The target is a DUF2849 domain-containing protein from Gammaproteobacteria.

Target sequence: MKKLLVIRNQNNHYLGRHGEWLDGSHVSALFRTEHRDAALNELFETNIRDFDLRGEILECEIDKHGYPVVELINPIAAVPDAMPATERAGGEALADDNTAT

Starting nanobody, numbered sequentially along the chain: QVQLVESGGGSVQAGGSLRLSCVASGDTDSIYAVGWFRQAPGKEREGVAALKRTFGRTYYADSVKGRFTVSLDNAKNTVYLQMNSLKPEDTALYYCAASSLGLYYFLEPEEYKYWGQGTQVTVSA

The predicted pose of the binder on its target:
Amino acid sequence: MKKLLVIRNQNNHYLGRHGEWLDGSHVSALFRTEHRDAALNELFETNIRDFDLRGEILECEIDKHGYPVVELINPIAAVPDAMPATERAGGEALADDNTAT
Amino acid sequence: QVQLVESGGGSVQAGGSLRLSCVASGDTDSIYAVGWFRQAPGKEREGVAALKRTFGRTYYADSVKGRFTVSLDNAKNTVYLQMNSLKPEDTALYYCAASSLGLYYFLEPEEYKYWGQGTQVTVSA
Repeated sequence: MKKLLVIRNQNNHYLGRHGEWLDGSHVSALFRTEHRDAALNELFETNIRDFDLRGEILECEIDKHGYPVVELINPIAAVPDAMPATERAGGEALADDNTAT
Repeated sequence: QVQLVESGGGSVQAGGSLRLSCVASGDTDSIYAVGWFRQAPGKEREGVAALKRTFGRTYYADSVKGRFTVSLDNAKNTVYLQMNSLKPEDTALYYCAASSLGLYYFLEPEEYKYWGQGTQVTVSA
């Protein structure tokens, strides 16, 4: 039975393969490895850049396509959906405040 | 799926220079690390240089440190190996390889899943 290792921080976000923190909704973007020493080294290098990091290495199942199975615990919110401040023509809904990719 | 194509090999006299190129295509955003490997006749394939995309860290075999430089052009999806002060013992078939998984041993060929066909480098005494 094969397992993958991923790295999760104190905000329940997962390390991306470019060094960013992600909520896990796009599993193909996550740093992942079969080797604990690779995971330990990546956590160490990340922690050098972020002294406040409280990270952990997690084992996860592998789906049929080879991607890690992780939980979406703390979704990264899009921009707030608060009501738009201004109306122009008495009309609509201003676009939701979506974060660009 | 990632495809890798090497170029830039050739023949050069000792002390000369060559630059190898490795152009990646396909799912190139999935690539975590790229390595250069070589195989001389009758020898096993060995790691030469590697680069990982997080933090841009590079790795070199002791035999090439100070003479070879690996670099990445993200816009062209191309990894380069600049080889200076070439020696006859650098003669080999040079391969580009890539991994979508995190690695600890960046110069170990068995760690890499995707491979190019290789380009020959020959250094005359």

All structures and binding outcomes here were predicted from modelled complexes, and none was measured.

On the first prediction, L103->D in the binder's CDR3 made binding far weaker. Leucine had only grazed target A38, yet the aspartate variant could not be placed reliably. So small a contact does not explain the loss, though a negative charge near target D37 may have been unwelcome. The starting design remained the current lead.

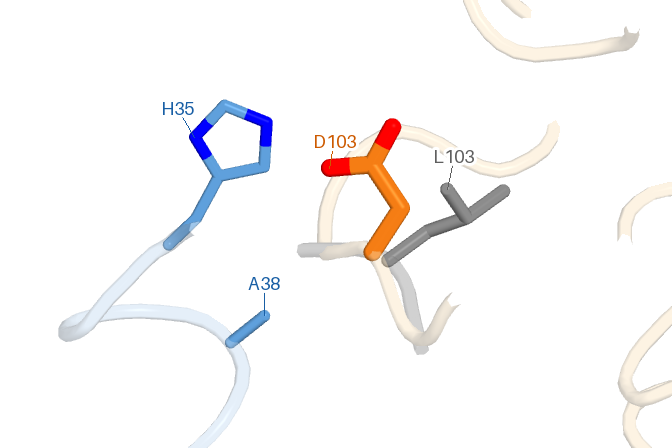
L103->D beside target H35 and A38, with the old side chain gray, the new one orange and target residues blue. Each close-up shows one of several predicted models, with close polar atoms joined by dashes; only those that persist from model to model count as bonds in the text.

Within the binder, S30->N, F55->Y and G102->L together sharply decreased predicted affinity. S30 had brushed target R17, F55 had rested against target E45, T46 and R49, and the G102 backbone had hydrogen-bonded to target R32 and T33. No dependable binding mode emerged. Leucine may have crowded the close backbone approach that glycine allowed, but this trial could not separate the three replacements.

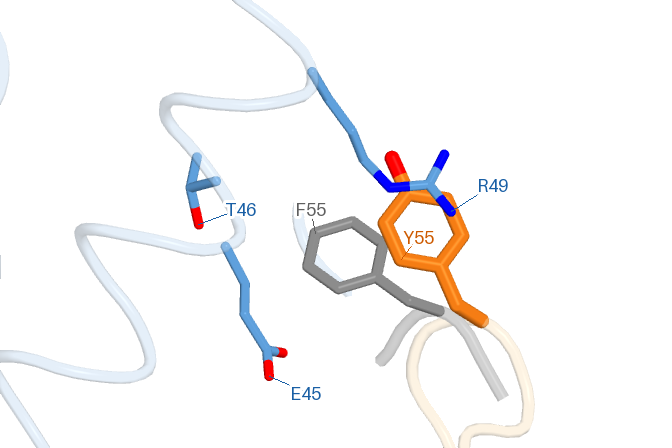
F55->Y overlaid on the earlier pose, with target E45, T46 and R49.

Next came Y32->L, T54->I and F55->Y. Predicted affinity for the target: improved. In CDR1, position 32 gave up its packing and hydrogen bond with target E42 and lay against target R17 and F31. In CDR2, T54 had touched target H18 and hydrogen-bonded to E42, whereas I54 nestled among target L15, R17, F31 and E42 and paired its backbone with that of R17. Y55 kept target R49 and exchanged E45 and T46 for G19.

Elsewhere, binder D27 gained a hydrogen bond to target Y67, and binder D29 a salt bridge to target R17. Better nonpolar coverage around target L15 and F31 plausibly outweighed the lost hydrogen bonds, though no single replacement could be credited. All three were carried forward.

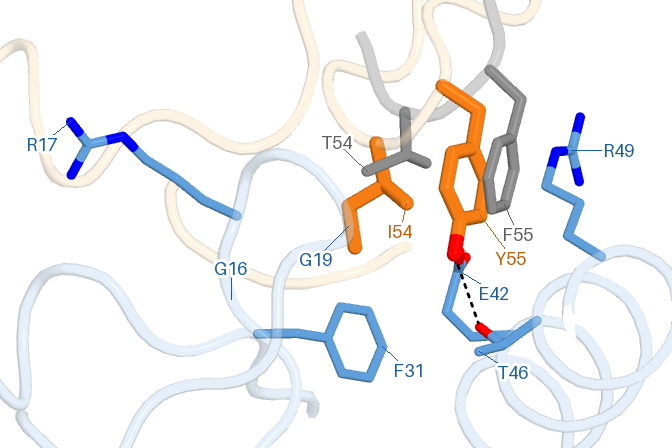
T54->I and F55->Y with target R17, G19, F31, E42, T46 and R49.

The binder bearing G102->V was predicted to stick far worse than the current lead. Valine kept the backbone hydrogen bonds to target R32 and T33 and added contact with F31. Other contacts appeared too, but binder K52 lost its packing against target E42, as did binder Y104 against target N41. These exchanges hardly explain so large a drop. Perhaps a branched residue strained a loop shape that suited glycine.

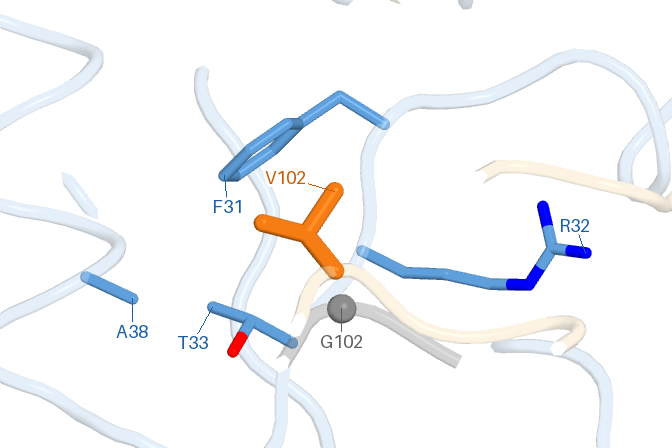
G102->V with target F31, R32, T33 and A38, the old binder overlaid on the new pose.

The short version for S30->D: much worse predicted binding. Serine had made a backbone hydrogen bond to target R32, and the aspartate variant had no trustworthy placement. An acid might seem a natural partner for target R17 and R32, but nearby opposite charges do not guarantee a salt bridge. The cause stayed unclear.

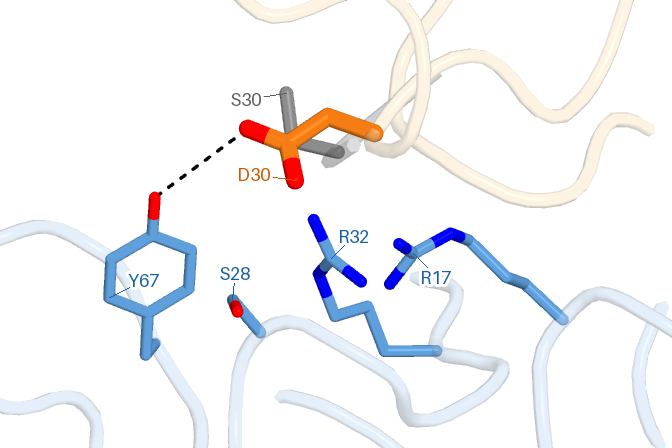
S30->D with target R17, S28, R32 and Y67.

As modelled, L101->T made binding far weaker. Leucine had leaned on target E34, while threonine left the complex without a convincing arrangement. A shorter, more polar side chain may have covered this spot poorly, but there were no reliable new contacts to check that against.

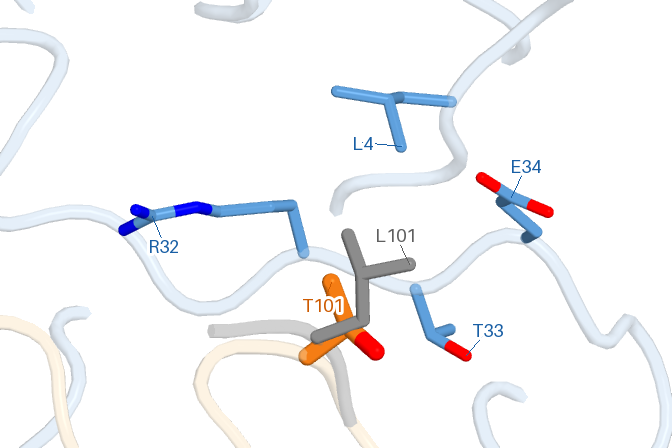
L101->T with target L4, R32, T33 and E34.

Within the binder, the R53->L change increased predicted affinity. Arginine had lain against target H18 with its positive charge close to target R17. Leucine touched both only lightly, so the gain probably came from relieving repulsion. CDR1 also adjusted: binder T28 and I31 gained backbone hydrogen bonds to target R17, and binder S30 met target Y67, although binder D29 lost its packing against target R17. This became the current lead.

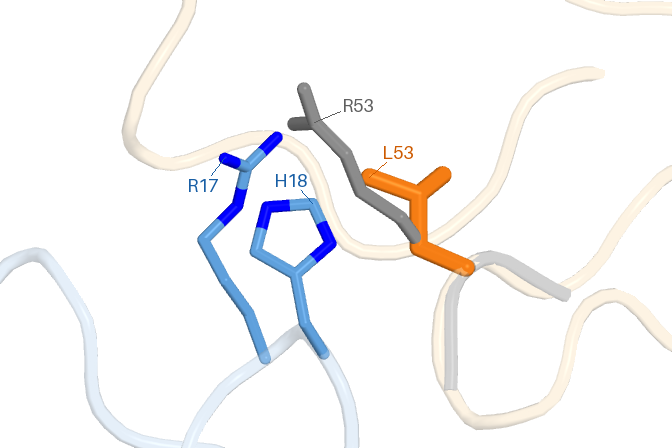
R53->L with target R17 and H18.

The next trial was Y104->R. Predicted affinity: improved. Tyrosine had covered target D37, A38 and N41. Arginine lay against target H35 and D37 and formed a salt bridge with the latter, suggesting that a complementary charge suited this acidic spot better than an aromatic ring. Binder K52 lost its packing against target E42, but the replacement was carried forward.

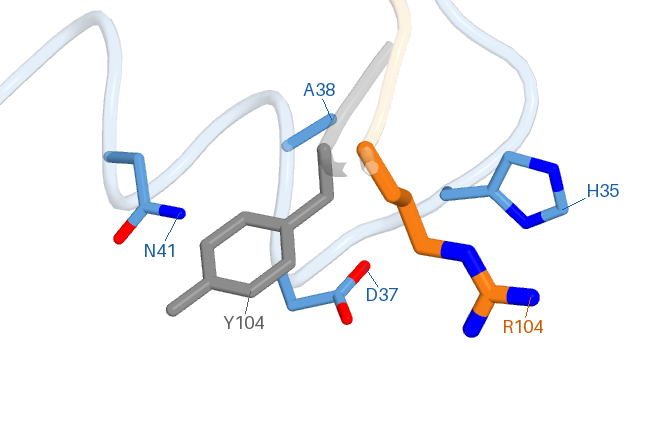
Y104->R with target H35, D37, A38 and N41.

The binder bearing L32->K was expected to stick far worse than the current lead. Leucine had sat against target R17 and F31, and the lysine variant could not be positioned with confidence. It likely spoiled a nonpolar contact while bringing a positive charge up to the target's arginine.

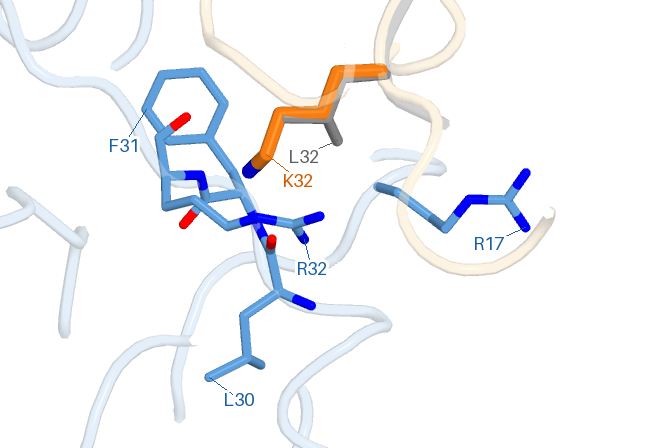
L32->K overlaid on the earlier pose, with target R17, L30, F31 and R32.

The short version for D29->Y, S100->D and L101->Y: worse predicted binding. Positions 29 and 100 kept their backbone hydrogen bonds to target R17 and R32, respectively. Y101 extended leucine's contact with target E34 to L4 and R32, and hydrogen-bonded to the backbone of target G66. The binder also shifted on the target, so the extra contacts may have come at the expense of overall fit.

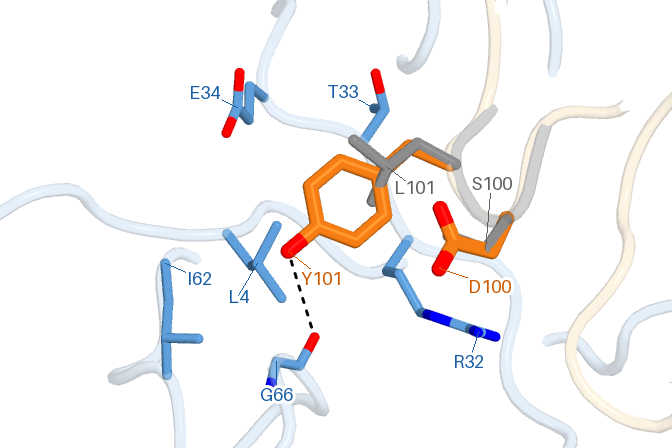
L101->Y and S100->D with target L4, R32, E34 and G66, the old binder overlaid on the new pose.

On this prediction, Y55->L left binding about the same. Tyrosine had contacted target G19, T46 and R49 and hydrogen-bonded to T46, whereas leucine kept only R49. Binder I54 picked up target G19, perhaps compensating, and binder R104 lost its salt bridge. The ring and its hydroxyl seemed dispensable, but with no gain the current lead kept Y55.

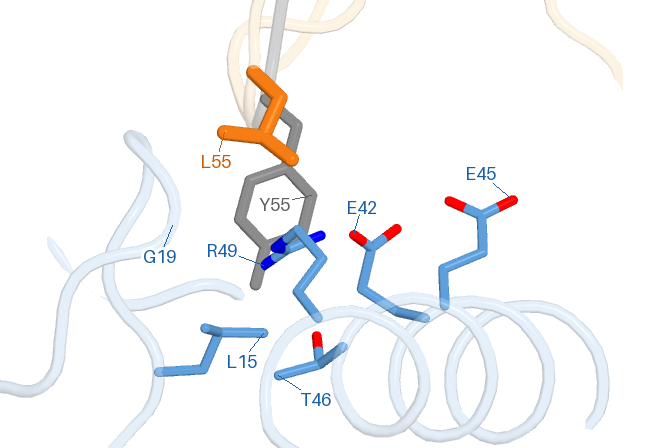
Y55->L with target G19, E45, T46 and R49.

Within the binder, D29->Q, L32->Q and R104->E greatly decreased predicted affinity. Q29 preserved the backbone hydrogen bond to target R17. Q32 kept target F31 and bonded to the backbone of target R32, but lost leucine's contact with R17. E104 still touched target H35, but now set a negative charge beside target D37. That reversal is a plausible cause, though added polarity at 32 could also have contributed.

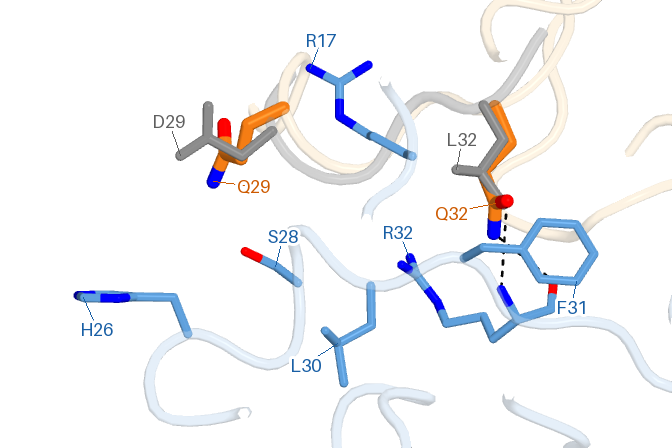
L32->Q and D29->Q with target R17, L30, F31 and R32.

Then came L32->F, L101->E and R104->L. Predicted affinity: much worse. F32 added target L30 to the contacts leucine had made. E101 hydrogen-bonded to the backbone of target E34 but brought the two acids close, and L104 touched target D37 and N41 without arginine's salt bridge. Binder S30 and Y55 also lost hydrogen bonds. Poorer charge matching in CDR3 may have outweighed any extra packing.

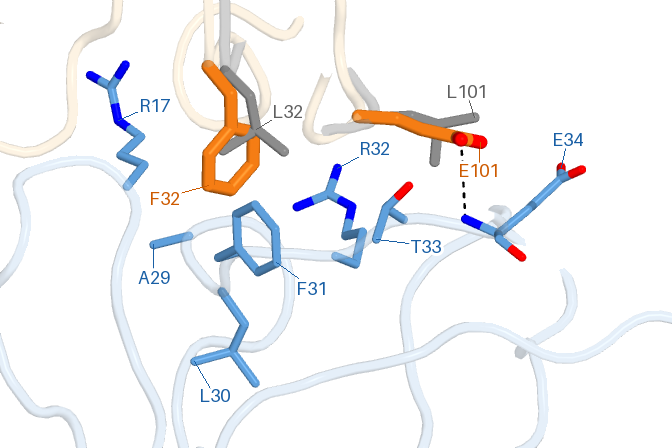
L32->F and L101->E with target R17, L30, F31, T33 and E34.

The binder bearing S30->Y was predicted to stick worse than the current lead. Tyrosine retained the backbone hydrogen bond to target R32 and the contact with Y67, and added packing against target S28 and R32. The contacts did not explain the decline, though alongside the aspartate result it suggested a preference for small, neutral serine.

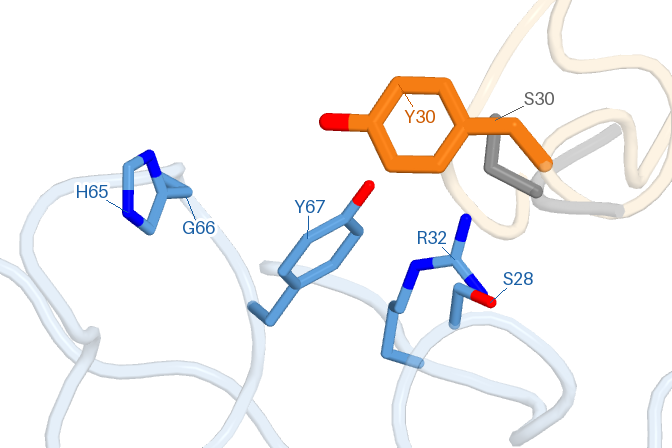
S30->Y with target S28, R32, G66 and Y67.

The short version for L101->R: little predicted change. Where leucine had simply rested on target E34, arginine formed a salt bridge with it, touched target L4 and bonded to the backbone of target G66. It also approached the positive target R32, and binder R104 lost its salt bridge. Gains and costs may have cancelled, and L101 stayed.

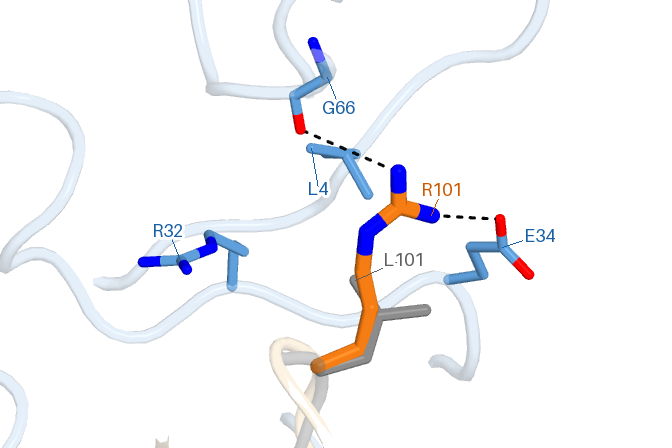
L101->R with target L4, R32, E34 and G66.

As computed, I31->L, L32->S and G102->V made binding far weaker. L31 kept the backbone hydrogen bond to target R17, but S32 lost target F31 and scarcely reached R17. V102 again touched target F31 with its backbone bonds intact. Valine had already fared badly alone in an earlier lead, and shrinking position 32 may have added to the damage.

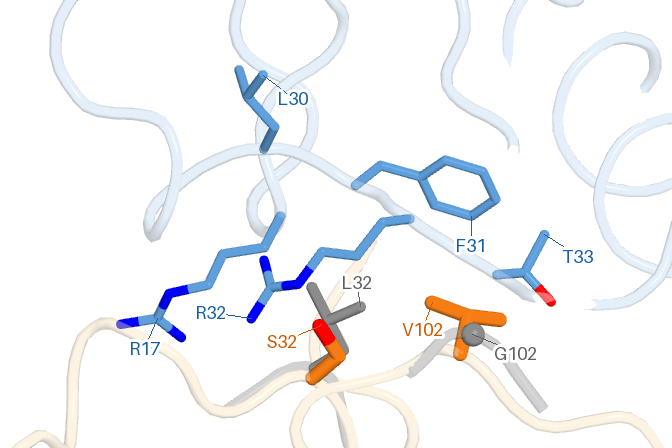
G102->V and L32->S with target R17, F31, R32 and T33.

Within the binder, S30->Q, I31->R and L101->E steeply decreased predicted affinity. The backbone hydrogen bonds at 30 and 31 survived, but Q30 lost contact with target Y67. R31 sat near target R17, and E101 near target E34 while bonding to its backbone. Repulsion between these like charges is a reasonable explanation, although neither pairing was tested alone.

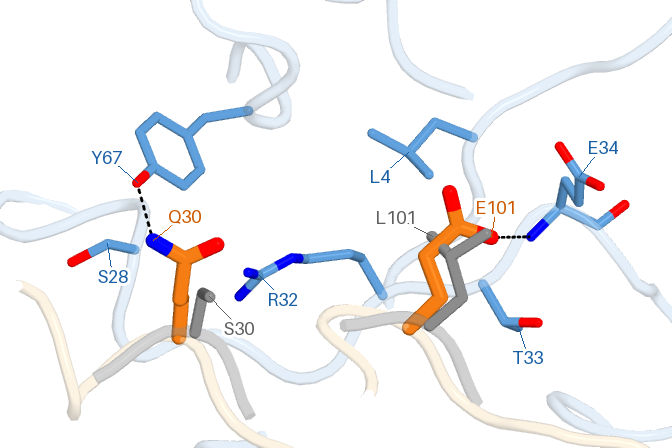
S30->Q and L101->E with target S28, R32, E34 and Y67.

Another trial combined S30->Y, R57->M and L103->M. Predicted affinity: much worse. Y30 added packing against target R32 and a hydrogen bond to the backbone of target G66, while M103, like leucine, only skimmed target A38. M57 touched target E45 but could not replace arginine's salt bridge. That loss may have compounded the penalty already seen for Y30.

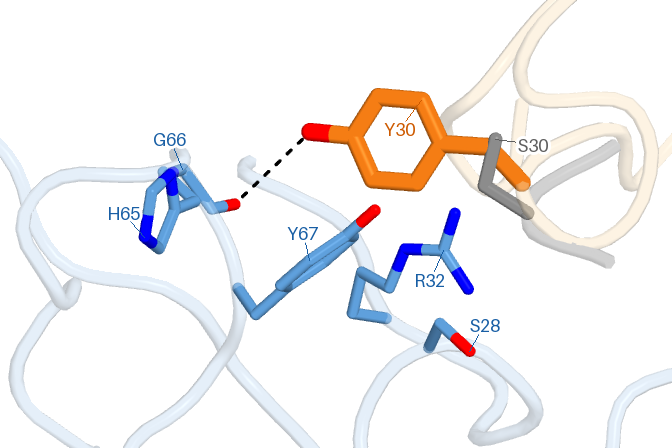
S30->Y with target R32, H65, G66 and Y67.

The short version for T28->D, S100->T and L101->V: essentially no predicted change. Positions 28 and 100 kept their backbone hydrogen bonds to target R17 and R32, which may explain their tolerance. V101 lost target E34 and only brushed R32 and T33. Since valine is about the size of threonine, shortness alone probably did not explain the earlier L101->T result. These replacements were not carried forward.

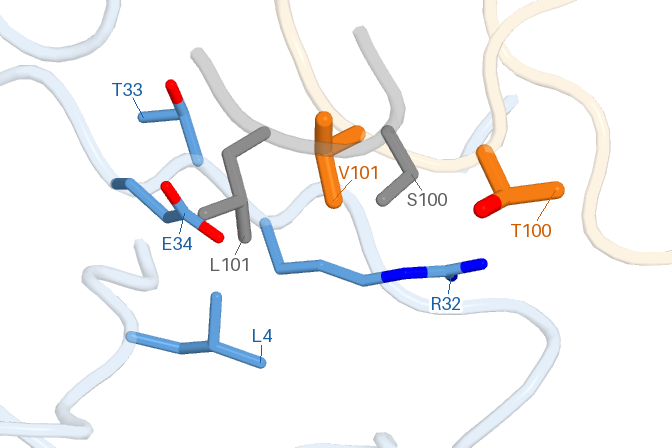
L101->V and S100->T with target L4, R32, T33 and E34.

The best design overall carried Y32->L, R53->L, T54->I, F55->Y and Y104->R. It was predicted to bind far better than the start, with a confidently modelled interface.

Its sequence: QVQLVESGGGSVQAGGSLRLSCVASGDTDSILAVGWFRQAPGKEREGVAALKLIYGRTYYADSVKGRFTVSLDNAKNTVYLQMNSLKPEDTALYYCAASSLGLRYFLEPEEYKYWGQGTQVTVSA

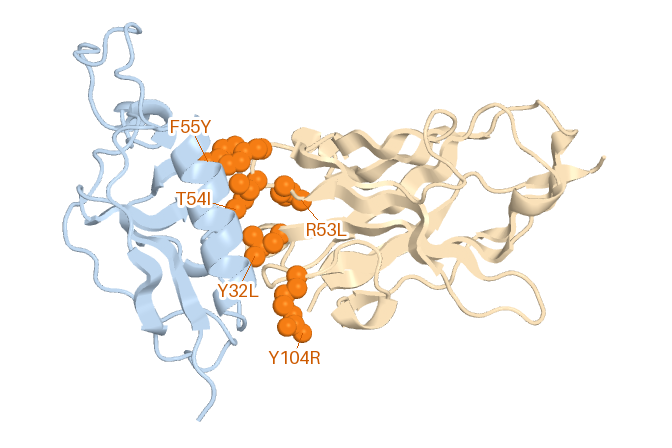
The whole final complex, with the target pale blue, the binder pale orange and side chains that differ from the start as orange spheres.

For this target, the predictions favored nonpolar side chains at binder positions 32 and 54, against target R17 and F31, and either tyrosine or leucine at 55, against target R49. They favored positive residues facing the target's acids: binder K52 at E42 and E45, R57 at E45, and R104 at D37. Backbone hydrogen bonds from binder 28 to 31, 100 and 102 held target R17, R32 and T33, with serine preferred at 30 and glycine at 102. Position 101 accepted leucine, arginine or, in combination, valine.

The modelled results argued against positive charge near target R17 (binder 32, 53 and possibly 31), aspartate at 30 or 103, threonine at 101, and extra bulk at 30 or 102. Acids at 101 and 104 also looked unfavorable, though they were tried only alongside other replacements.